Q: How does a binder grip a mostly helical surface where greasy side chains lie between charged ones? The target is a bacterial response regulatory domain-containing protein, and the binder is a 65-residue minibinder.

Target: MAKVLLVESDEGTRYLYKVAITFQRIDVEEAENLGQAIELLKRDKYDLVLFDIMTEDFDNLNIFDELKKAKDGIPVVIVSDLKNSSAMKHASILGACDYLVKSENTIGDIIKRVRSIVDDKAKA

Starting binder: MRRERSEEEEEEEEELLEALLDALQEFLRELKQNPNPGSRREIVARLYAVVRRFWRARERLSARR

Predicted complex (target, then binder):
């Protein structure tokens, strides 16, 4: 069974994503922030990191460096309120698997992308 | 015959998933529009109740075998 590491600081929003992912029969482990995510990546194996970057986290561009350091090669999907931003460009440069702007993607769109990546890994 | 029943179950589960995702999208919008802690607590309480109904509905589909 595929397993996703969900990083989301808002409790209500985190529950929403967890439900959507779990309903598709994908296991979820939750983290509230980057630090928790790093610790979990060191202890367990995951097929994907789904990282919701809040606007106040925008200046923390070392997120990908820390994730890559903890688990090189893991697919990372970024979800953000920011459109056409330096964060979007930085995610591309740092090798994020995808960057999904919340104003342009429903939760259904996001979950379809997660399913697609997880399914592609299972074929490998 | 069995193939047709399996396809109907799969379609029902997909419809349930789509309905769940639509409901979750509405709750996400409500949370974004309501920064007040009291309002957010009320939204989350309703969310928990709705999610429980969707989990029960999915369990009933699985139990029909």

A: It must cover the target's Tyr15, Leu16, Val19, Phe23 and Ile107 while accommodating Asp10 and Arg25 nearby, and it brings two helices to the job. Every structure and binding outcome here is computed, not measured. Each trial mutates the template, the best binder so far.

Q: Binder Phe27 grazes target Leu16, and binder Arg40 forms a salt bridge with target Asp10. What happens with Phe27 to Leu plus Arg40 to Glu?

A: Predicted binding drops sharply. Neither new residue keeps a steady contact, and the binder shifts. Glu may be repelled by Asp10, though the mutations aren't tested separately.

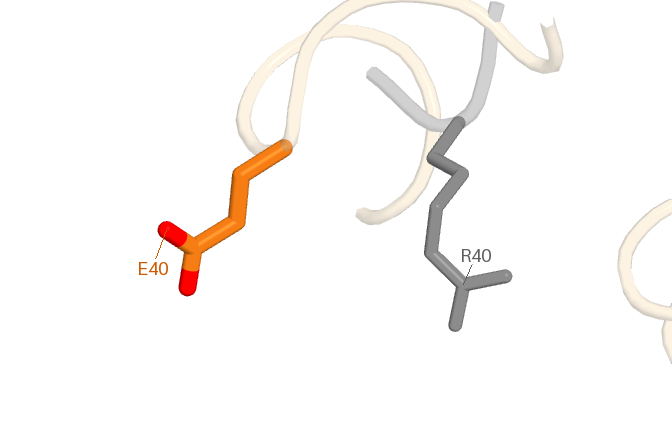
Arg40 to Glu, with the old binder overlaid on the new pose and no target residue near enough to draw; close-ups show old side chains gray, new ones orange and target residues blue. Each close-up shows one of several predicted models, with close polar atoms joined by dashes; the description keeps to bonds found in a majority of the models.

Q: Binder Leu20 rests on target Val19 and Phe23. Which way does binding move with Leu20 to Gln plus Arg40 to Lys?

A: Steeply downward in the prediction, with no reliable placement. Lys keeps the charge, so a polar Gln on that greasy patch is the likelier culprit.

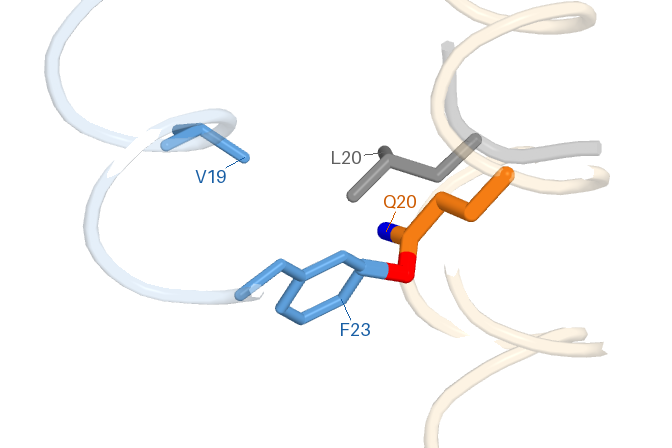
Leu20 to Gln beside target Val19 and Phe23.

Q: Binder Glu13 pairs with target Arg25, and binder Phe54 brushes target Phe23. Should I prioritize Glu13 to Met with Phe54 to Tyr?

A: No, predicted binding falls heavily, and the model cannot settle on a pose. Losing a charge pair or adding a hydroxyl near Phe23 could each contribute.

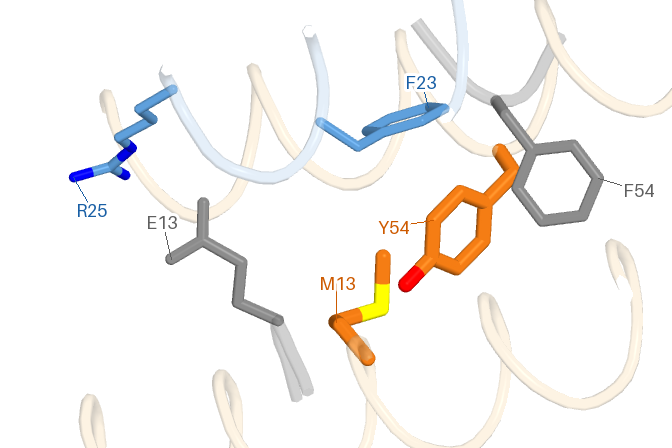
Phe54 to Tyr and Glu13 to Met, with target Phe23 and Arg25.

Q: Binder Leu24 lies against target Leu16, Ala20 and Ile107. Tell me whether Leu24 to Ala affects binding.

A: It seems to: modelled binding weakens greatly, and no dependable complex forms. Ala is probably too short to fill the space between those residues.

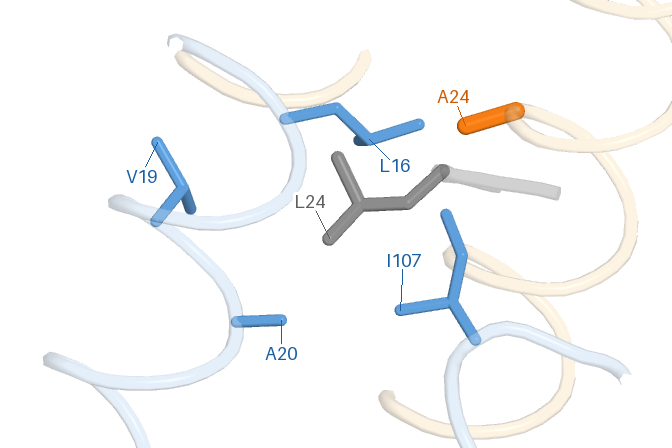
Leu24 to Ala among target Leu16, Val19, Ala20 and Ile107.

Q: Binder Leu21 covers target Gly108, while binder Gln25 touches target Thr106 and hydrogen-bonds to the Ile107 backbone. What follows from Leu21 to Gln plus Gln25 to Gly?

A: Predicted binding decreases sharply, leaving the pose uncertain. The pair removes a nonpolar contact and a hydrogen-bonding side chain, and Gly may also loosen the first helix.

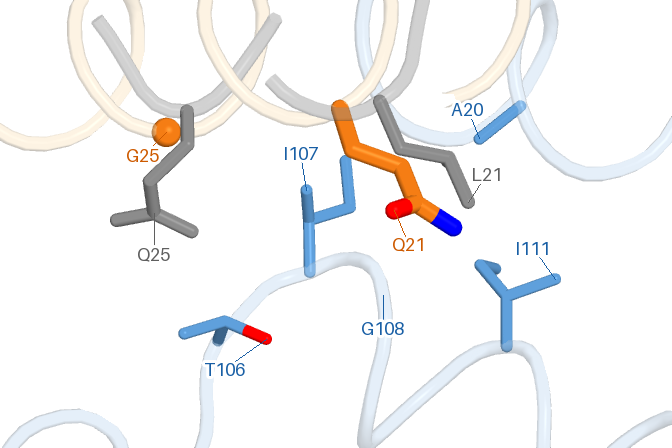
Leu21 to Gln and Gln25 to Gly, overlaid on the earlier pose near target Thr106, Ile107 and Gly108.

Q: On the second helix, binder Leu47 contacts target Tyr15 and Leu16. In what direction, if any, does Leu47 to Ala move binding?

A: Upward, by prediction, and this becomes the template. Ala only skims those residues. Binder Phe54 now settles on target Phe23, while binder Leu24 leaves target Leu16. Less bulk may let the helix seat better.

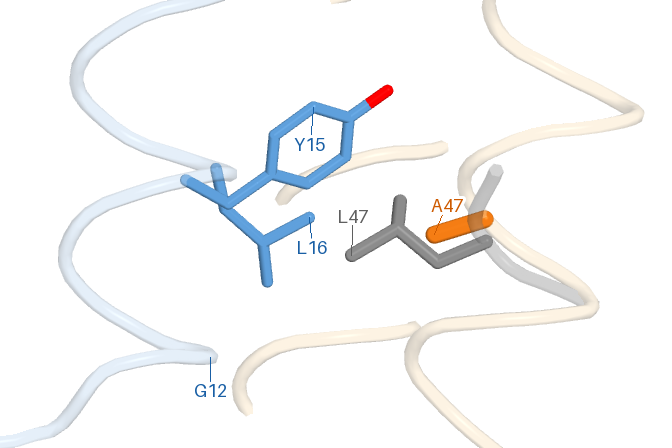
Leu47 to Ala near target Gly12, Tyr15 and Leu16.

Q: Binder Val51 began against target Tyr15 and Val19. Is Val51 to Pro worth prioritizing?

A: No, expected binding falls a long way, with no trustworthy pose. Proline lacks the backbone NH that a helix needs, so it probably distorts the second helix.

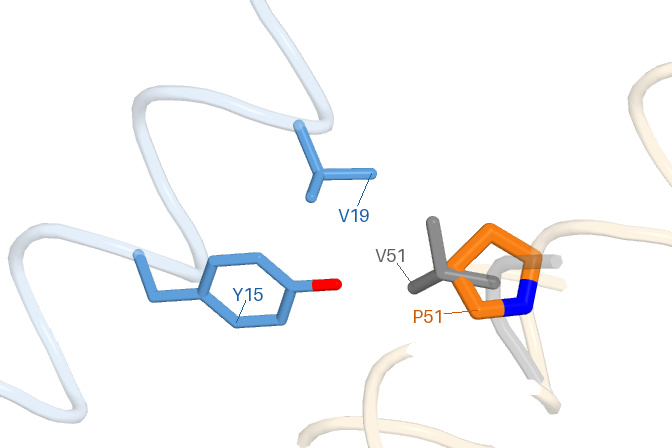
Val51 to Pro beside target Tyr15 and Val19.

Q: Does Glu13 to Gln, at the binder's salt bridge with target Arg25, affect binding?

A: It doesn't appear to in the prediction, so the template keeps Glu. Gln makes no lasting contact, suggesting that this bridge adds little and that its loss alone doesn't explain the earlier Met and Tyr result.

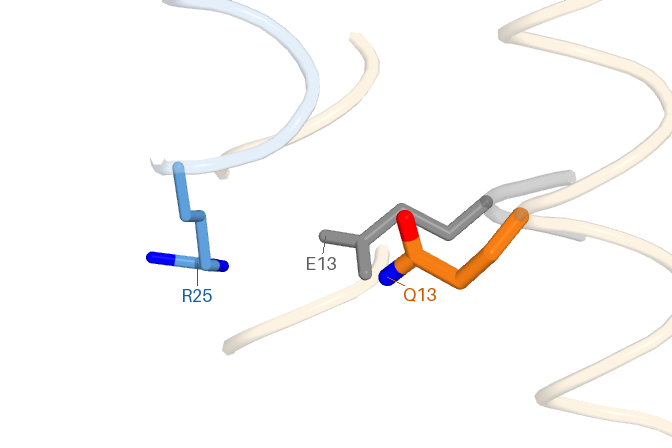
Glu13 to Gln with target Arg25.

Q: Take Gln25 to His alone, where the binder meets target Thr106 and the Ile107 backbone. What happens?

A: Predicted binding drops steeply, and the placement becomes unreliable. The shorter, stiffer His probably cannot reproduce Gln's hydrogen bond.

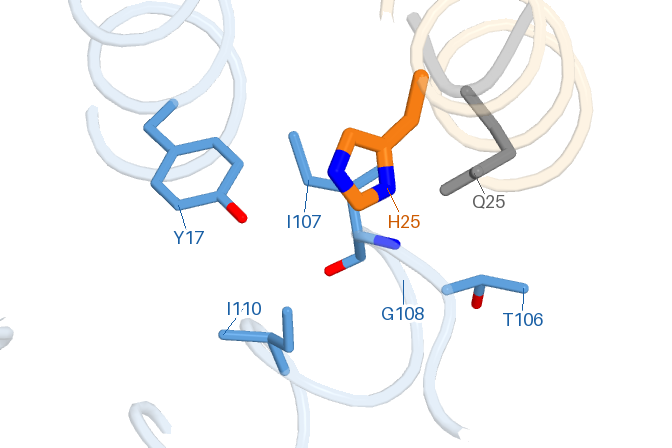
Gln25 to His, overlaid on the earlier pose near target Thr106, Ile107 and Gly108.

Q: Binder Leu17 touches target Phe23 and Gln24, and binder Tyr48 leans on target Tyr15. Which way do Leu17 to Ser and Tyr48 to Arg take binding?

A: Upward in the model, and both join Ala47 in the template. Ser still touches Phe23 and hydrogen-bonds to Gln24, Arg stays against Tyr15, and binder Leu21 gains target Ile111. A hydroxyl may suit the polar Gln24, but neither mutation can take the credit alone.

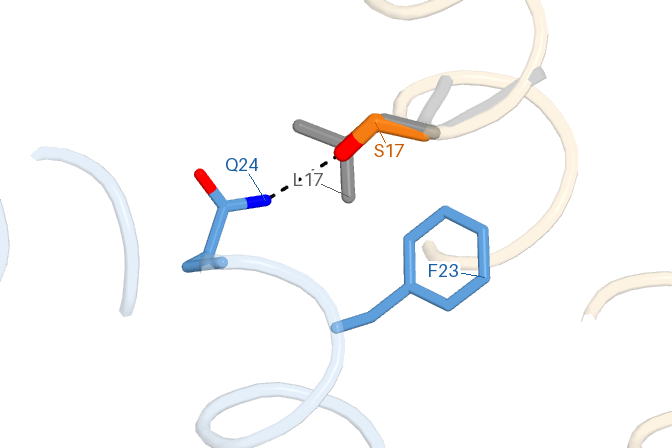
Leu17 to Ser beside target Phe23 and Gln24.

Q: Binder Phe27 now rests on target Leu16, and binder Ala47 skims target Tyr15 and Leu16. Should I prioritize Phe27 to Trp with Ala47 to Val?

A: No, predicted binding falls. Trp keeps the contact, Val presses on both residues, and binder Leu24 and Leu31 also reach target Leu16. These added contacts don't explain the decline. Crowding would fit Ala's advantage over Leu, but Trp may be responsible too.

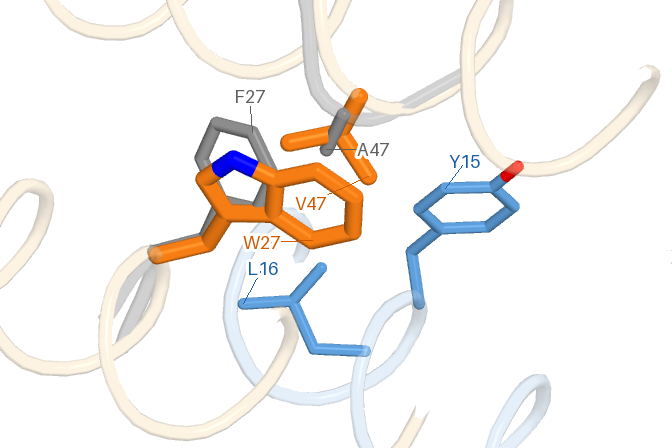
Ala47 to Val and Phe27 to Trp, with target Tyr15 and Leu16.

Q: Binder Leu28 contacts target Thr13, Leu16 and Ile107, and binder Trp55 covers target Thr22 and Phe23. Tell me whether Leu28 to Arg plus Trp55 to Phe matters.

A: Apparently not: predicted binding is about level, and neither is kept. Phe holds Trp's contacts. Arg hydrogen-bonds to target Tyr17 and the backbones of Lys102 and Asn105, while binder Leu24 loses target Ile107. Gains and losses may cancel.

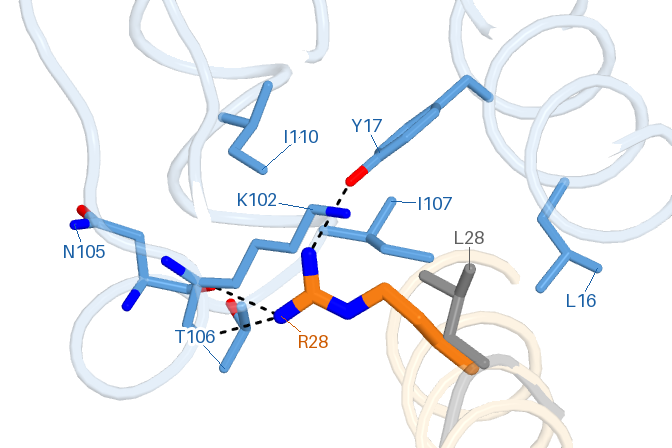
Leu28 to Arg near target Tyr17, Lys102, Asn105 and Ile107.

Q: Binder Val44 only just reaches target Gly12 and Tyr15. What happens with Val44 to Met?

A: Modelled binding stays put, as does the template. Met lies against both and target Leu16, but binder Lys32 loses its salt bridge to target Asp81, perhaps offsetting the extra packing.

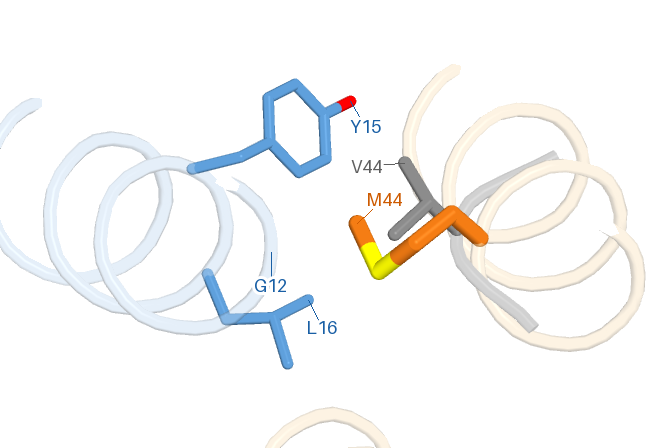
Val44 to Met near target Gly12, Tyr15 and Leu16.

Q: Binder Arg58 hydrogen-bonds to the backbone of target Phe23 and lies against the like-charged target Arg25. Binder Gln25 still bonds to the target's Ile107 backbone. Where do Gln25 to Met and Arg58 to Asp move binding?

A: Far downward, by prediction, with no credible pose. Asp might seem a better partner for Arg25, but neither new side chain can donate a hydrogen bond. Either loss could be responsible.

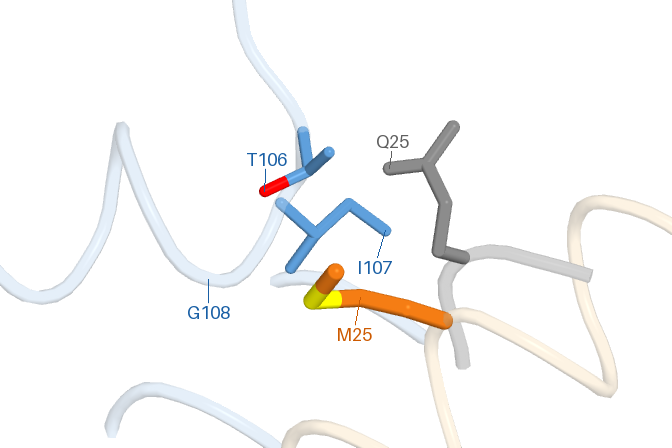
Gln25 to Met near target Thr106, Ile107 and Gly108.

Q: Binder Leu24 now nestles against target Val19, Ala20 and Ile107. Should I prioritize Leu24 to Lys?

A: No, predicted binding falls sharply, and the pose is unresolved. Lys has length but would probably bury a charge. Together with Ala, it suggests that this position needs both bulk and nonpolar character.

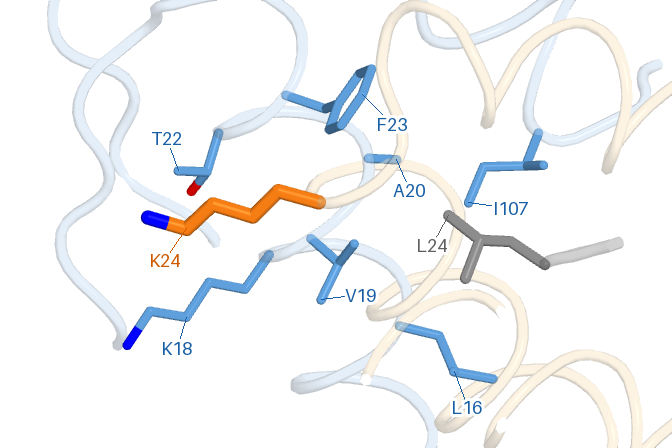
Leu24 to Lys, overlaid on the earlier pose near target Val19, Ala20 and Ile107.

Q: Binder Leu16 and Leu20 both touch target Phe23, and Leu20 also meets target Val19. Do Leu16 to Ala and Leu20 to Glu affect binding?

A: They seem to: predicted binding weakens greatly. The binder shifts, Ala has no steady contact, Glu touches only Phe23, and binder Ser17 loses its contacts. As with Gln, polarity at position 20 is a plausible cause, though neither is tested alone.

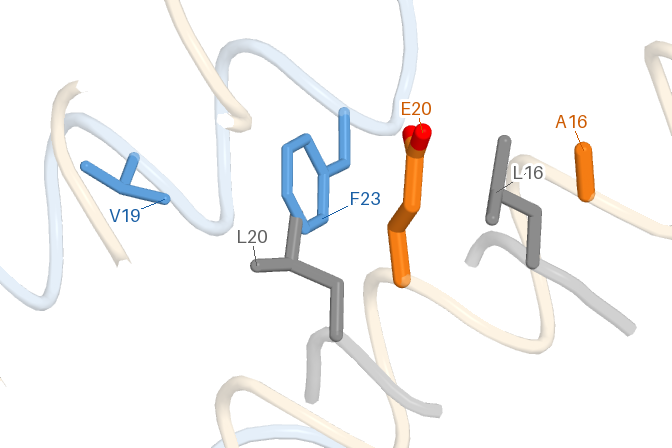
Leu20 to Glu and Leu16 to Ala, with target Val19 and Phe23.

Q: Which design is best overall?

A: The one carrying Leu17 to Ser, Leu47 to Ala and Tyr48 to Arg, which is predicted to bind far better than the start.

Final binder: MRRERSEEEEEEEEELSEALLDALQEFLRELKQNPNPGSRREIVARARAVVRRFWRARERLSARR

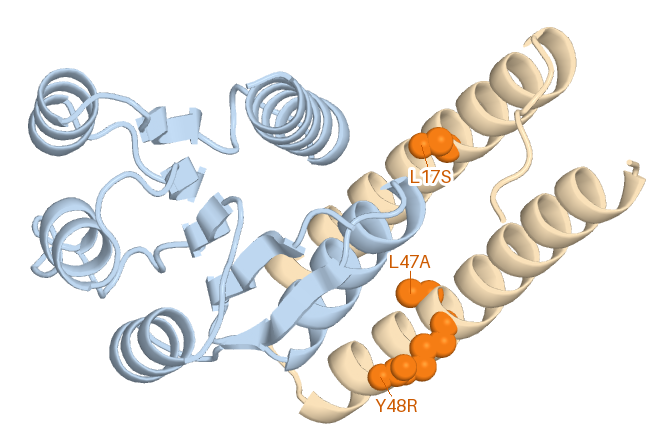
The final complex, with the target pale blue, the binder pale orange and side chains that differ from the start as orange spheres.

Q: What does this target want from a binder?

A: The predictions favor a nonpolar core, with binder Leu24 against target Val19, Ala20 and Ile107, and binder Leu16, Leu20, Phe54 and Trp55 around target Phe23. They favor Gln25 on the binder for its hydrogen bond to the target backbone, and a small residue at 47. Ser17 and Arg48 are favored as a pair. The case for keeping binder Leu21, Arg40 and Arg58 rests only on paired mutations, while positions 13, 28, 44 and 55 tolerate some change.

They argue against shrinking or charging Leu24, replacing Gln25, putting proline at 51 and, less certainly, making position 20 polar. Extra contacts alone are no guarantee of better predicted binding.